User: How can a binder suit a site where greasy side chains lie among charged groups and exposed backbone? The target is a secreted protein from Actinomycetes, and the binder is a 71-residue helical minibinder.

Target: MFGRRIKAAMFSTALATVLAGTLAAPSAQAAPSAAAAECGVRAHDGRLWCGNHADAPTRYRPVHESDVNGLLKSSFSYFTCWSPGGLHGGGNTTWYRTVPDWSVDGTEGYVPADWVFTPSWFDADPSKYGLRRC

Starting binder: SKKERKRLKKKAQNQLNRLADDFGAEHKKRTAALAAAGLSAAEIDEALADPDEKVKKGFLAIKKKKKALSQ

Predicted structure:
């Protein structure tokens, strides 16, 4: 009927488990490497969140002849829109507008796509993937 | 004079353009070298966290020149 007498096993097992379970190091909240690898448009704000080369210069206009107005200090940023501009070292003409971490006057600035870790298919048509054109 | 202040601002801006581009290119190069040595992105960010004082001075100089020009 009640084939099992669990009393002794349950008693010993419960004590050992509780004391030995040093509460596995809190799942080592994996360093937010997932955030560092993120590159895409977040639906709730319409911004491109993506990695970038730190210390990327930003410019007033999406061309290399425009004056530098800022610097991205971090290696992960959001970008508010994109604009066609001058051909850059990435072999395309896509530039992303952002709020630079260091700024001359608080204006947003443009960074060429080759400083942003966007894949080439995103750079080819950012609006197709949800980033508005400036 | 206002003309002299504009000239000094432009000179400082040209210097900032060069300094910022050189700083970014050097950081990009250092990042690539550290990645090739096996460092993770987080380890690289920590290793290169020190700011370049030349670039900071360039931004400050432009802010000062713009402020003077707005007088």
């Amino acid at each position: 009927m009640f084939g099992r007498r669990i009393k002794a096993a349950m008693f010993s097992t419960a004590l050992a488990t509780v004391l030995a379970g040093t509460l596995a190091a809190p799942s080592a909240q994996a360093a937010p490497s997932a955030a560092a690898a993120e590159c895409g448009v977040r639906a709730h704000d319409g911004r491109l969140w993506c990695g970038n080369h730190a210390d990327a210069p930003t410019r007033y206009r999406p061309v290399h002849e425009s004056d530098v107005n800022g610097l991205l200090k971090s290696s992960f940023s959001y970008f508010t829109c994109w604009s066609p501009g001058g051909l850059h070292g990435g072999g395309n003409t896509t530039w992303y507008r952002t709020v630079p971490d260091w700024s001359v006057d608080g204006t947003e600035g443009y960074v060429p796509a080759d400083w942003v870790f966007t894949p080439s298919w995103f750079d080819a048509d950012p609006s197709k993937y949800g980033l508005r054109r400036c | 004079s206002k003309k002299e202040r504009k000239r000094l601002k432009k000179k400082a801006q040209n210097q900032l353009n060069r300094l910022a581009d050189d700083f970014g290119a050097e950081h990009k190069k250092r990042t690539a070298a550290l990645a090739a040595a096996g460092l993770s992105a987080a380890e690289i960010d920590e290793a290169l966290a020190d700011p370049d004082e030349k670039v900071k001075k360039g931004f400050l100089a432009i802010k000062k020149k713009k402020k003077a020009l707005s007088q």

Reply: It has to cover nonpolar surface while giving partners to the polar groups it takes out of water. All structures and binding changes here are predictions, and none is a measurement. Each candidate is compared with the parent, the best design up to that point.

User: What does p.Gln13Arg do in helix 1?

Reply: It is predicted to diminish binding greatly. Binder Gln13 rests against target Asp67 and hydrogen-bonds to the backbone of target Val68. Arginine leaves the binder with no reliable placement, perhaps because its longer side chain cannot reproduce that geometry.

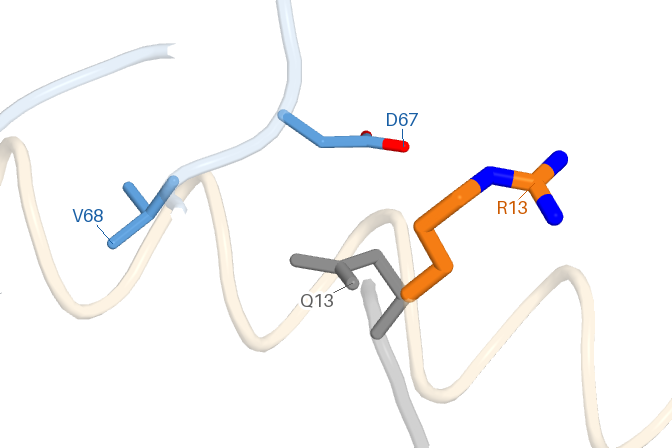
Close-up of p.Gln13Arg on the parent's pose, with the old side chain gray, the new one orange, and target Asp67 and Val68 blue. Here and below, any dashes link polar atoms that lie close in one sampled model; the text counts only contacts that most of the models share.

User: And p.Ala20Ile with p.Phe59Gln?

Reply: This candidate is a far poorer predicted binder, and its placement is uncertain. In the parent, Ala20 meets target Pro57 and Val68, while Phe59 on helix 2 covers target Gly70, Leu71 and Trp102 through Val104. Crowding at 20 or lost aromatic surface at 59 could be responsible.

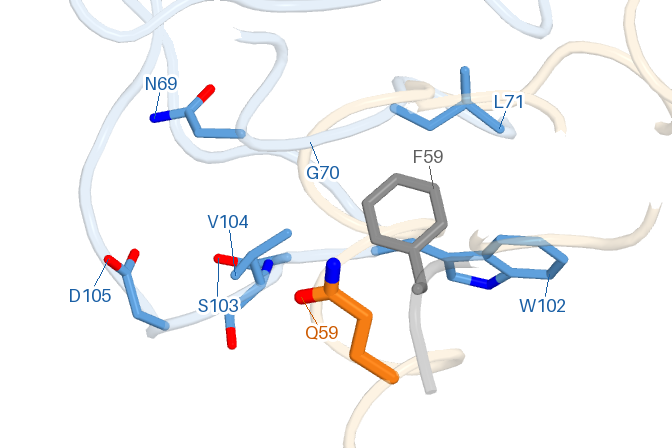
The p.Phe59Gln replacement on the parent's pose, near target Leu71, Trp102 and Val104.

User: What about p.Gln13Ala?

Reply: The predicted effect is strongly negative, again without a dependable pose. Alanine's side chain cannot hydrogen-bond to the target backbone. Together with arginine, this suggests that both glutamine's length and its amide matter.

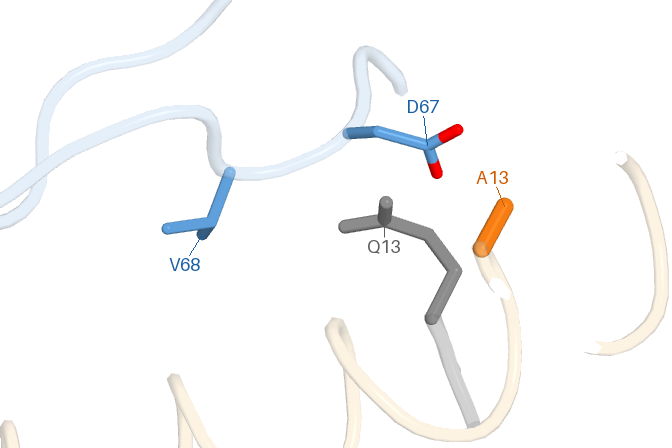
The p.Gln13Ala replacement on the parent's pose, beside target Asp67 and Val68.

User: How does p.Phe23His fare?

Reply: It is predicted to boost binding, and this candidate becomes the parent. Phe23 on helix 1 lies against target Asp55 and Leu71. Histidine hydrogen-bonds to Asp55, while binder His27 gives up its own bond there. A polar ring plausibly suits that carboxylate better.

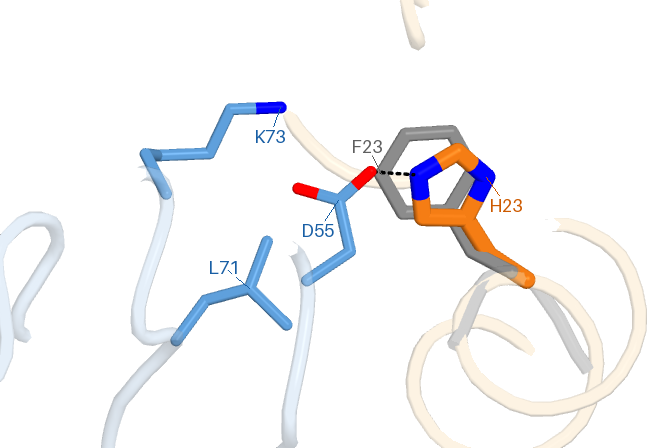
Close-up of p.Phe23His with target Asp55, Leu71 and Lys73.

User: And p.Lys66Leu, late in helix 2?

Reply: It gives a far better predicted binder and is carried forward. Lys66 forms a salt bridge with target Asp105 and a hydrogen bond with target Tyr60. Leucine only grazes target Val104, which binder Phe59 and Ile62 cease to contact. These contacts do not explain the gain.

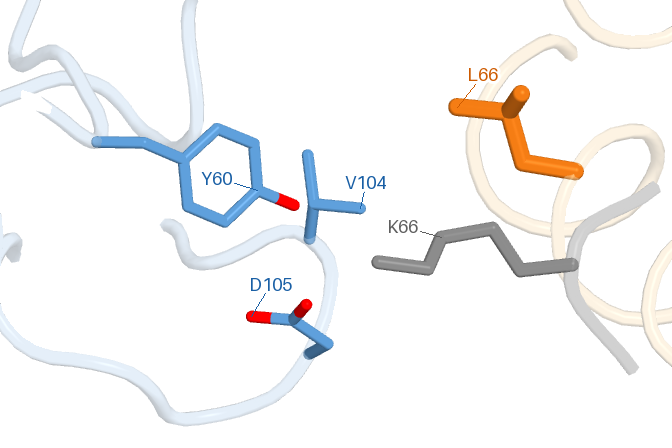
Close-up of p.Lys66Leu with target Tyr60, Val104 and Asp105.

User: What comes of p.Lys10Arg?

Reply: The predicted effect is neutral, so the parent stays. Lys10 on helix 1 has no lasting target partner. Arginine pairs with target Asp67 as the binder moves, but the cost of shedding water may offset that salt bridge.

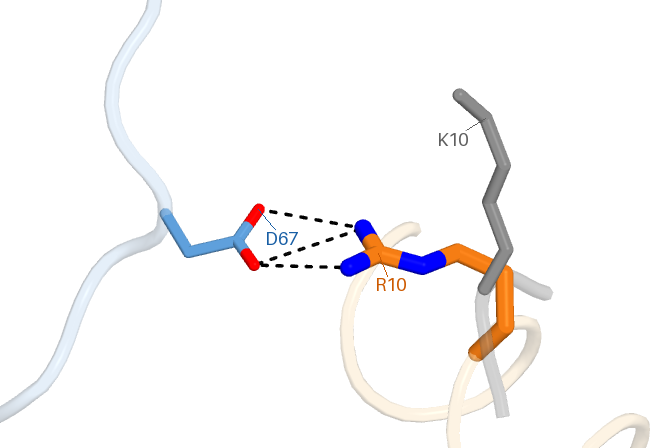
Close-up of p.Lys10Arg with target Asp67.

User: And the same exchange in helix 2, p.Lys56Arg?

Reply: Predicted binding is essentially unchanged, and lysine stays. Arginine keeps lysine's contact with target Trp102, adding a salt bridge to target Asp55 and a hydrogen bond to target Lys73's backbone. However, the binder moves and its His23 trades Asp55's side chain for the backbone, so gains and losses may cancel.

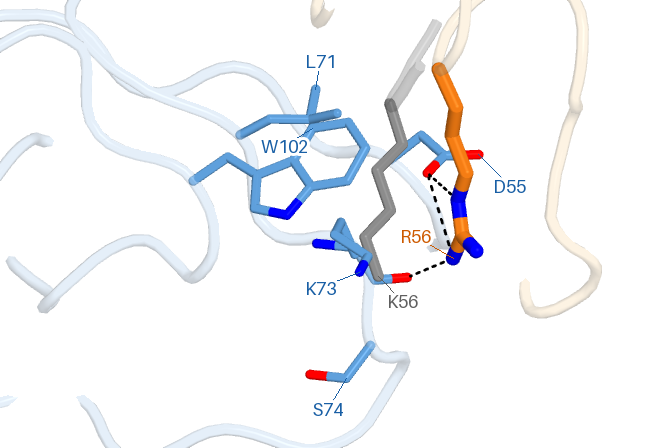
Overlay of p.Lys56Arg in the new pose, with target Asp55, Lys73 and Trp102.

User: What about p.Asn17Tyr plus p.His23Lys?

Reply: The pair is predicted to diminish binding sharply, leaving no trustworthy pose. The parent's Asn17 hydrogen-bonds to target Asp67 and the Val68 backbone, and its His23 to target Asp55. Either replacement could disrupt this polar network along helix 1.

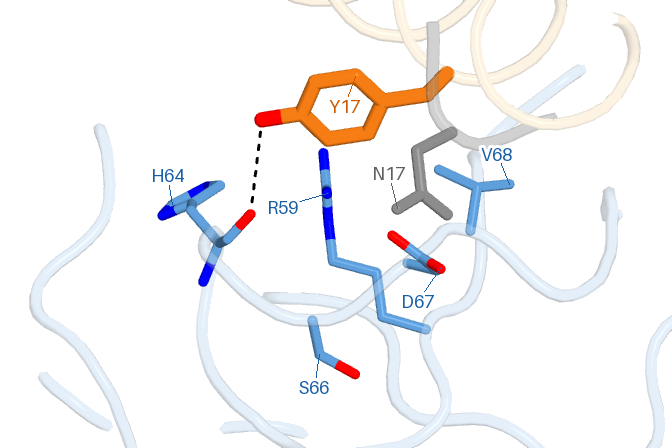
Close-up of p.Asn17Tyr with target Arg59, Asp67 and Val68.

User: How does p.Asp21Trp compare?

Reply: It makes a poorer predicted binder. Asp21 on helix 1 forms a salt bridge with target Arg59, whereas tryptophan merely brushes target Pro57, Arg59 and Trp115. Its bulk apparently cannot make up for the charge pair.

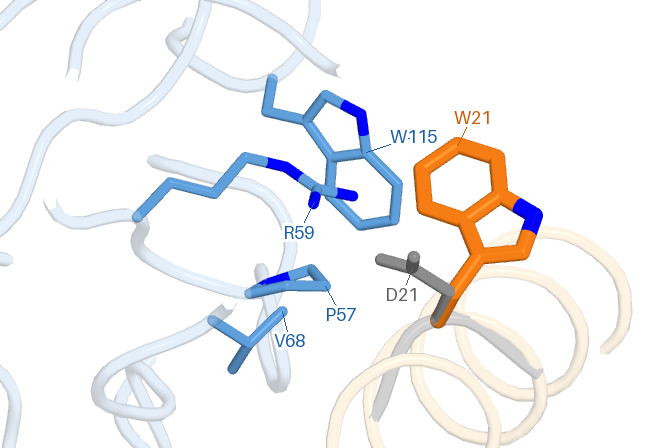
Close-up of p.Asp21Trp with target Pro57, Arg59 and Trp115.

User: And p.Ala25Gly?

Reply: The predicted effect is negligible, and alanine stays. Ala25 on helix 1 hardly reaches target Trp115, and glycine has no persistent contact. Although the binder repositions, this side chain seems to contribute little.

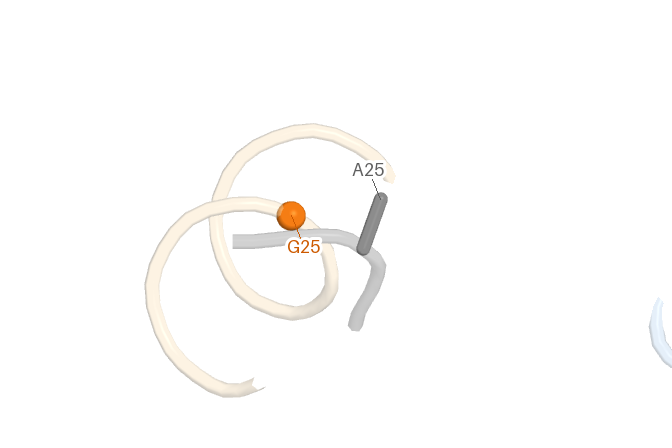
Overlay of p.Ala25Gly in the new pose.

User: What happens with p.Gly24Trp and p.His27Asn, both in helix 1?

Reply: Their predicted effect is negative. Where glycine skims target Asp55 and Trp115, tryptophan lies against Pro57, Arg59, His64 and Trp115. Binder position 27 leaves Asp55 to touch Trp115 and hydrogen-bond to target His53. The displaced binder loses His23's bond to the Asp55 side chain and some packing at target Val68, which may outweigh the additions.

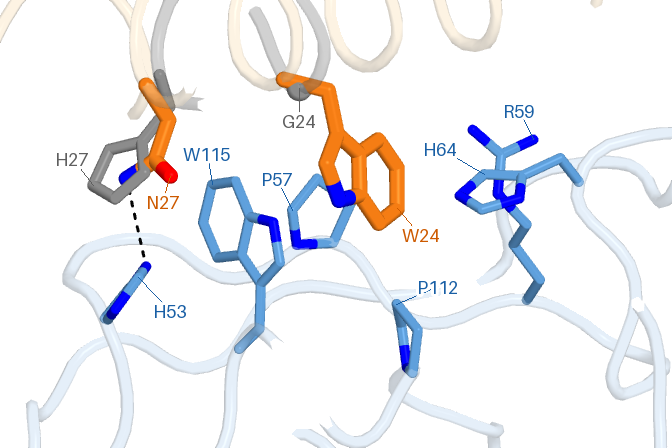
Overlay of p.Gly24Trp and p.His27Asn in the new pose, with target His53, Pro57, Arg59 and Trp115.

User: And p.Val55Ser in helix 2?

Reply: It is predicted to diminish binding. Val55 sits against target Trp102, but serine does not, and binder Lys56 also loses that ring as the pose changes. A small polar group is probably poor cover for an indole.

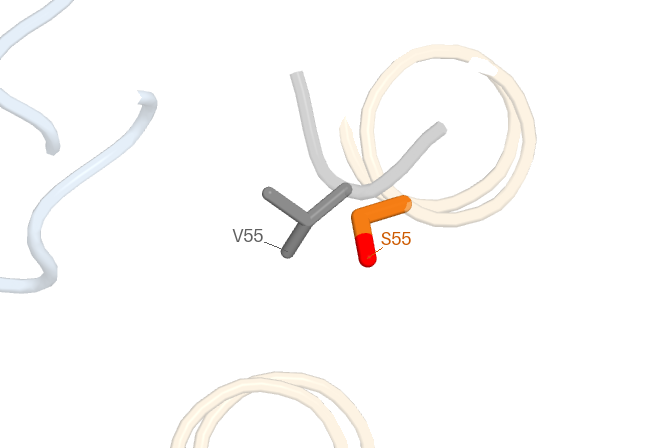
Overlay of p.Val55Ser in the new pose.

User: What does p.His23Ala do?

Reply: This candidate is a poorer predicted binder. Alanine gives up histidine's packing and hydrogen bond with target Asp55, only grazing target Trp115 in an altered pose. As with phenylalanine, the missing bond is a likely cause.

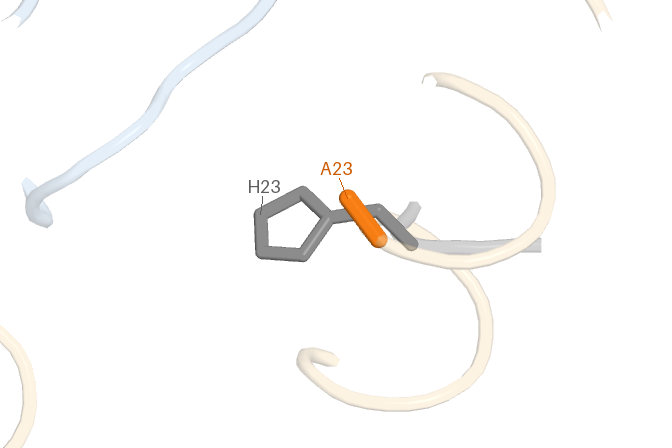
Overlay of p.His23Ala in the new pose.

User: How about p.Lys28Pro with p.Asp45Glu?

Reply: The predicted effect is large and negative. Lys28 lies along target His53 and Trp115, and proline keeps neither contact. On helix 2, Glu45 reaches target Phe117 in a shifted pose, whereas the parent's Asp45 has no regular partner. Proline may distort helix 1, though the pair does not isolate it.

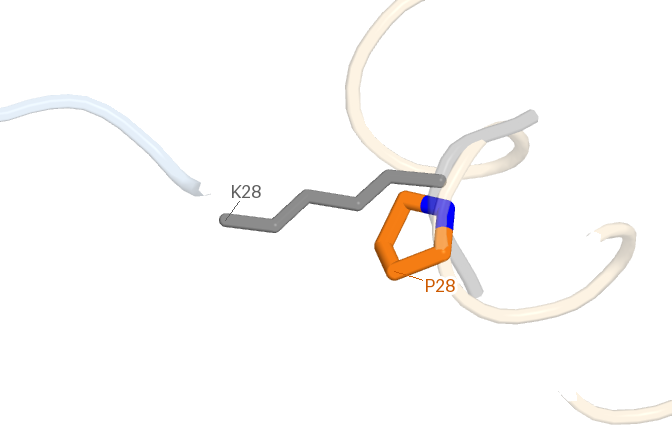
Overlay of p.Lys28Pro in the new pose.

User: And p.Ala20Leu with p.Thr31Val?

Reply: The predicted effect is positive, and both pass into the parent. Alanine touches target Pro57 and Val68, while leucine spans Val68, Gly70, Leu71 and Trp102. Binder His23 gains target Leu71, and binder Phe59 exchanges Gly70 for Val104. Position 31 on helix 1 has no sustained target contact either way. Fuller nonpolar packing is a plausible reason, but neither replacement is assessed alone.

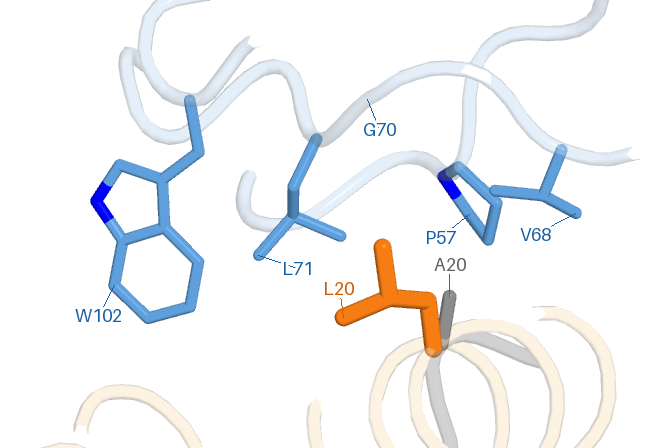
Close-up of p.Ala20Leu with target Val68, Gly70, Leu71 and Trp102.

User: What about p.Lys28Asp plus p.Phe59Tyr?

Reply: Together they are predicted to diminish binding, with a different pose. Binder position 28 leaves target His53 and Trp115 and brings a negative charge near target Asp114. Phe59 covers target Trp102, Ser103 and Val104, whereas tyrosine meets Gly70, Leu71 and Trp102, hydrogen-bonding to the Trp102 backbone. Repulsion, the relocated ring or both may be responsible.

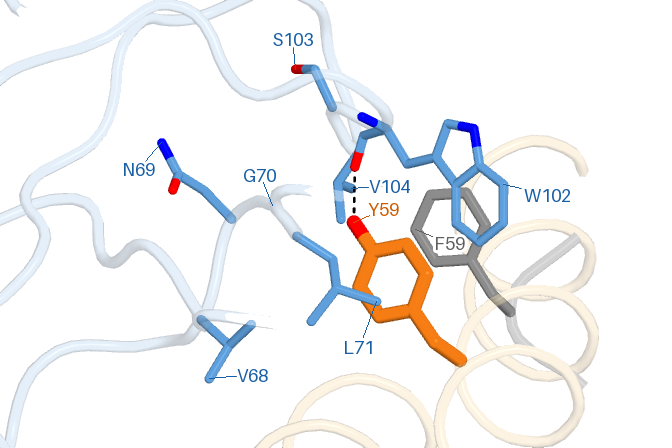
Close-up of p.Phe59Tyr with target Gly70, Leu71 and Trp102.

User: And p.Phe59Lys by itself?

Reply: It yields a poorer predicted binder. Lysine retains target Trp102 but loses Ser103 and Val104, and binder Leu20 and His23 slip off target Leu71. A flexible, charged chain seems a weak substitute for the broad nonpolar ring.

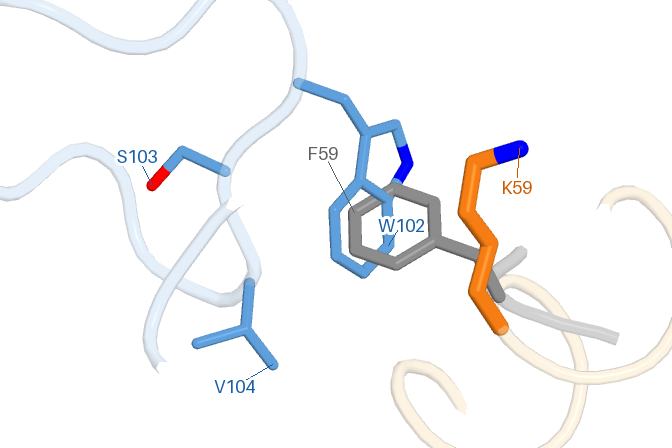
Close-up of p.Phe59Lys with target Trp102, Ser103 and Val104.

User: Which candidate ranks highest overall?

Reply: The one carrying p.Ala20Leu, p.Phe23His, p.Thr31Val and p.Lys66Leu. It is a far better predicted binder than the start, with a confidently modelled interface.

Final binder: SKKERKRLKKKAQNQLNRLLDDHGAEHKKRVAALAAAGLSAAEIDEALADPDEKVKKGFLAIKKKLKALSQ

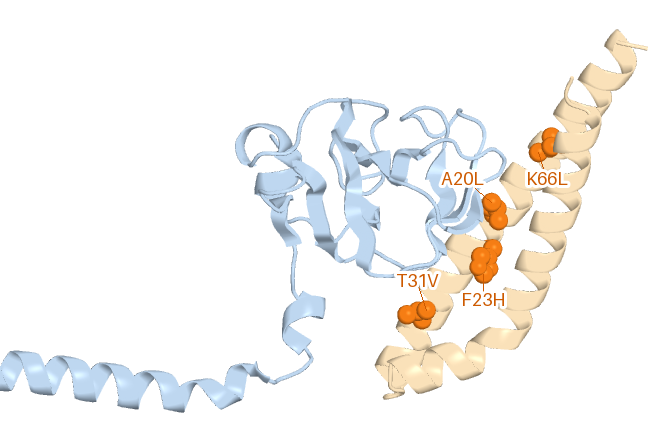
The whole final complex, with the target pale blue, the binder pale orange, and side chains that differ from the start as orange spheres.

User: So what does this target want from a binder?

Reply: Along helix 1, the predictions favor closely matched polar groups: amides at Gln13 and Asn17 for target Asp67 and the Val68 backbone, an acid at 21 for target Arg59, and a hydrogen-bonding histidine at 23 for target Asp55. Binder Lys28 lies against target His53 and Trp115, though evidence for it and Asn17 comes from paired replacements.

Around target Leu71, Trp102 and Val104, they favor nonpolar cover from binder Leu20, Val55 and Phe59, with Leu20 assessed only alongside Val31. Leucine is also preferred to lysine at 66, for unclear reasons.

They argue against arginine or alanine at 13, losing the charge at 21 or the hydrogen bond at 23, polar replacements at 55 and 59, and possibly proline or an acid at 28. An extra salt bridge or a bulkier side chain does not ensure better predicted binding, especially when it displaces existing contacts.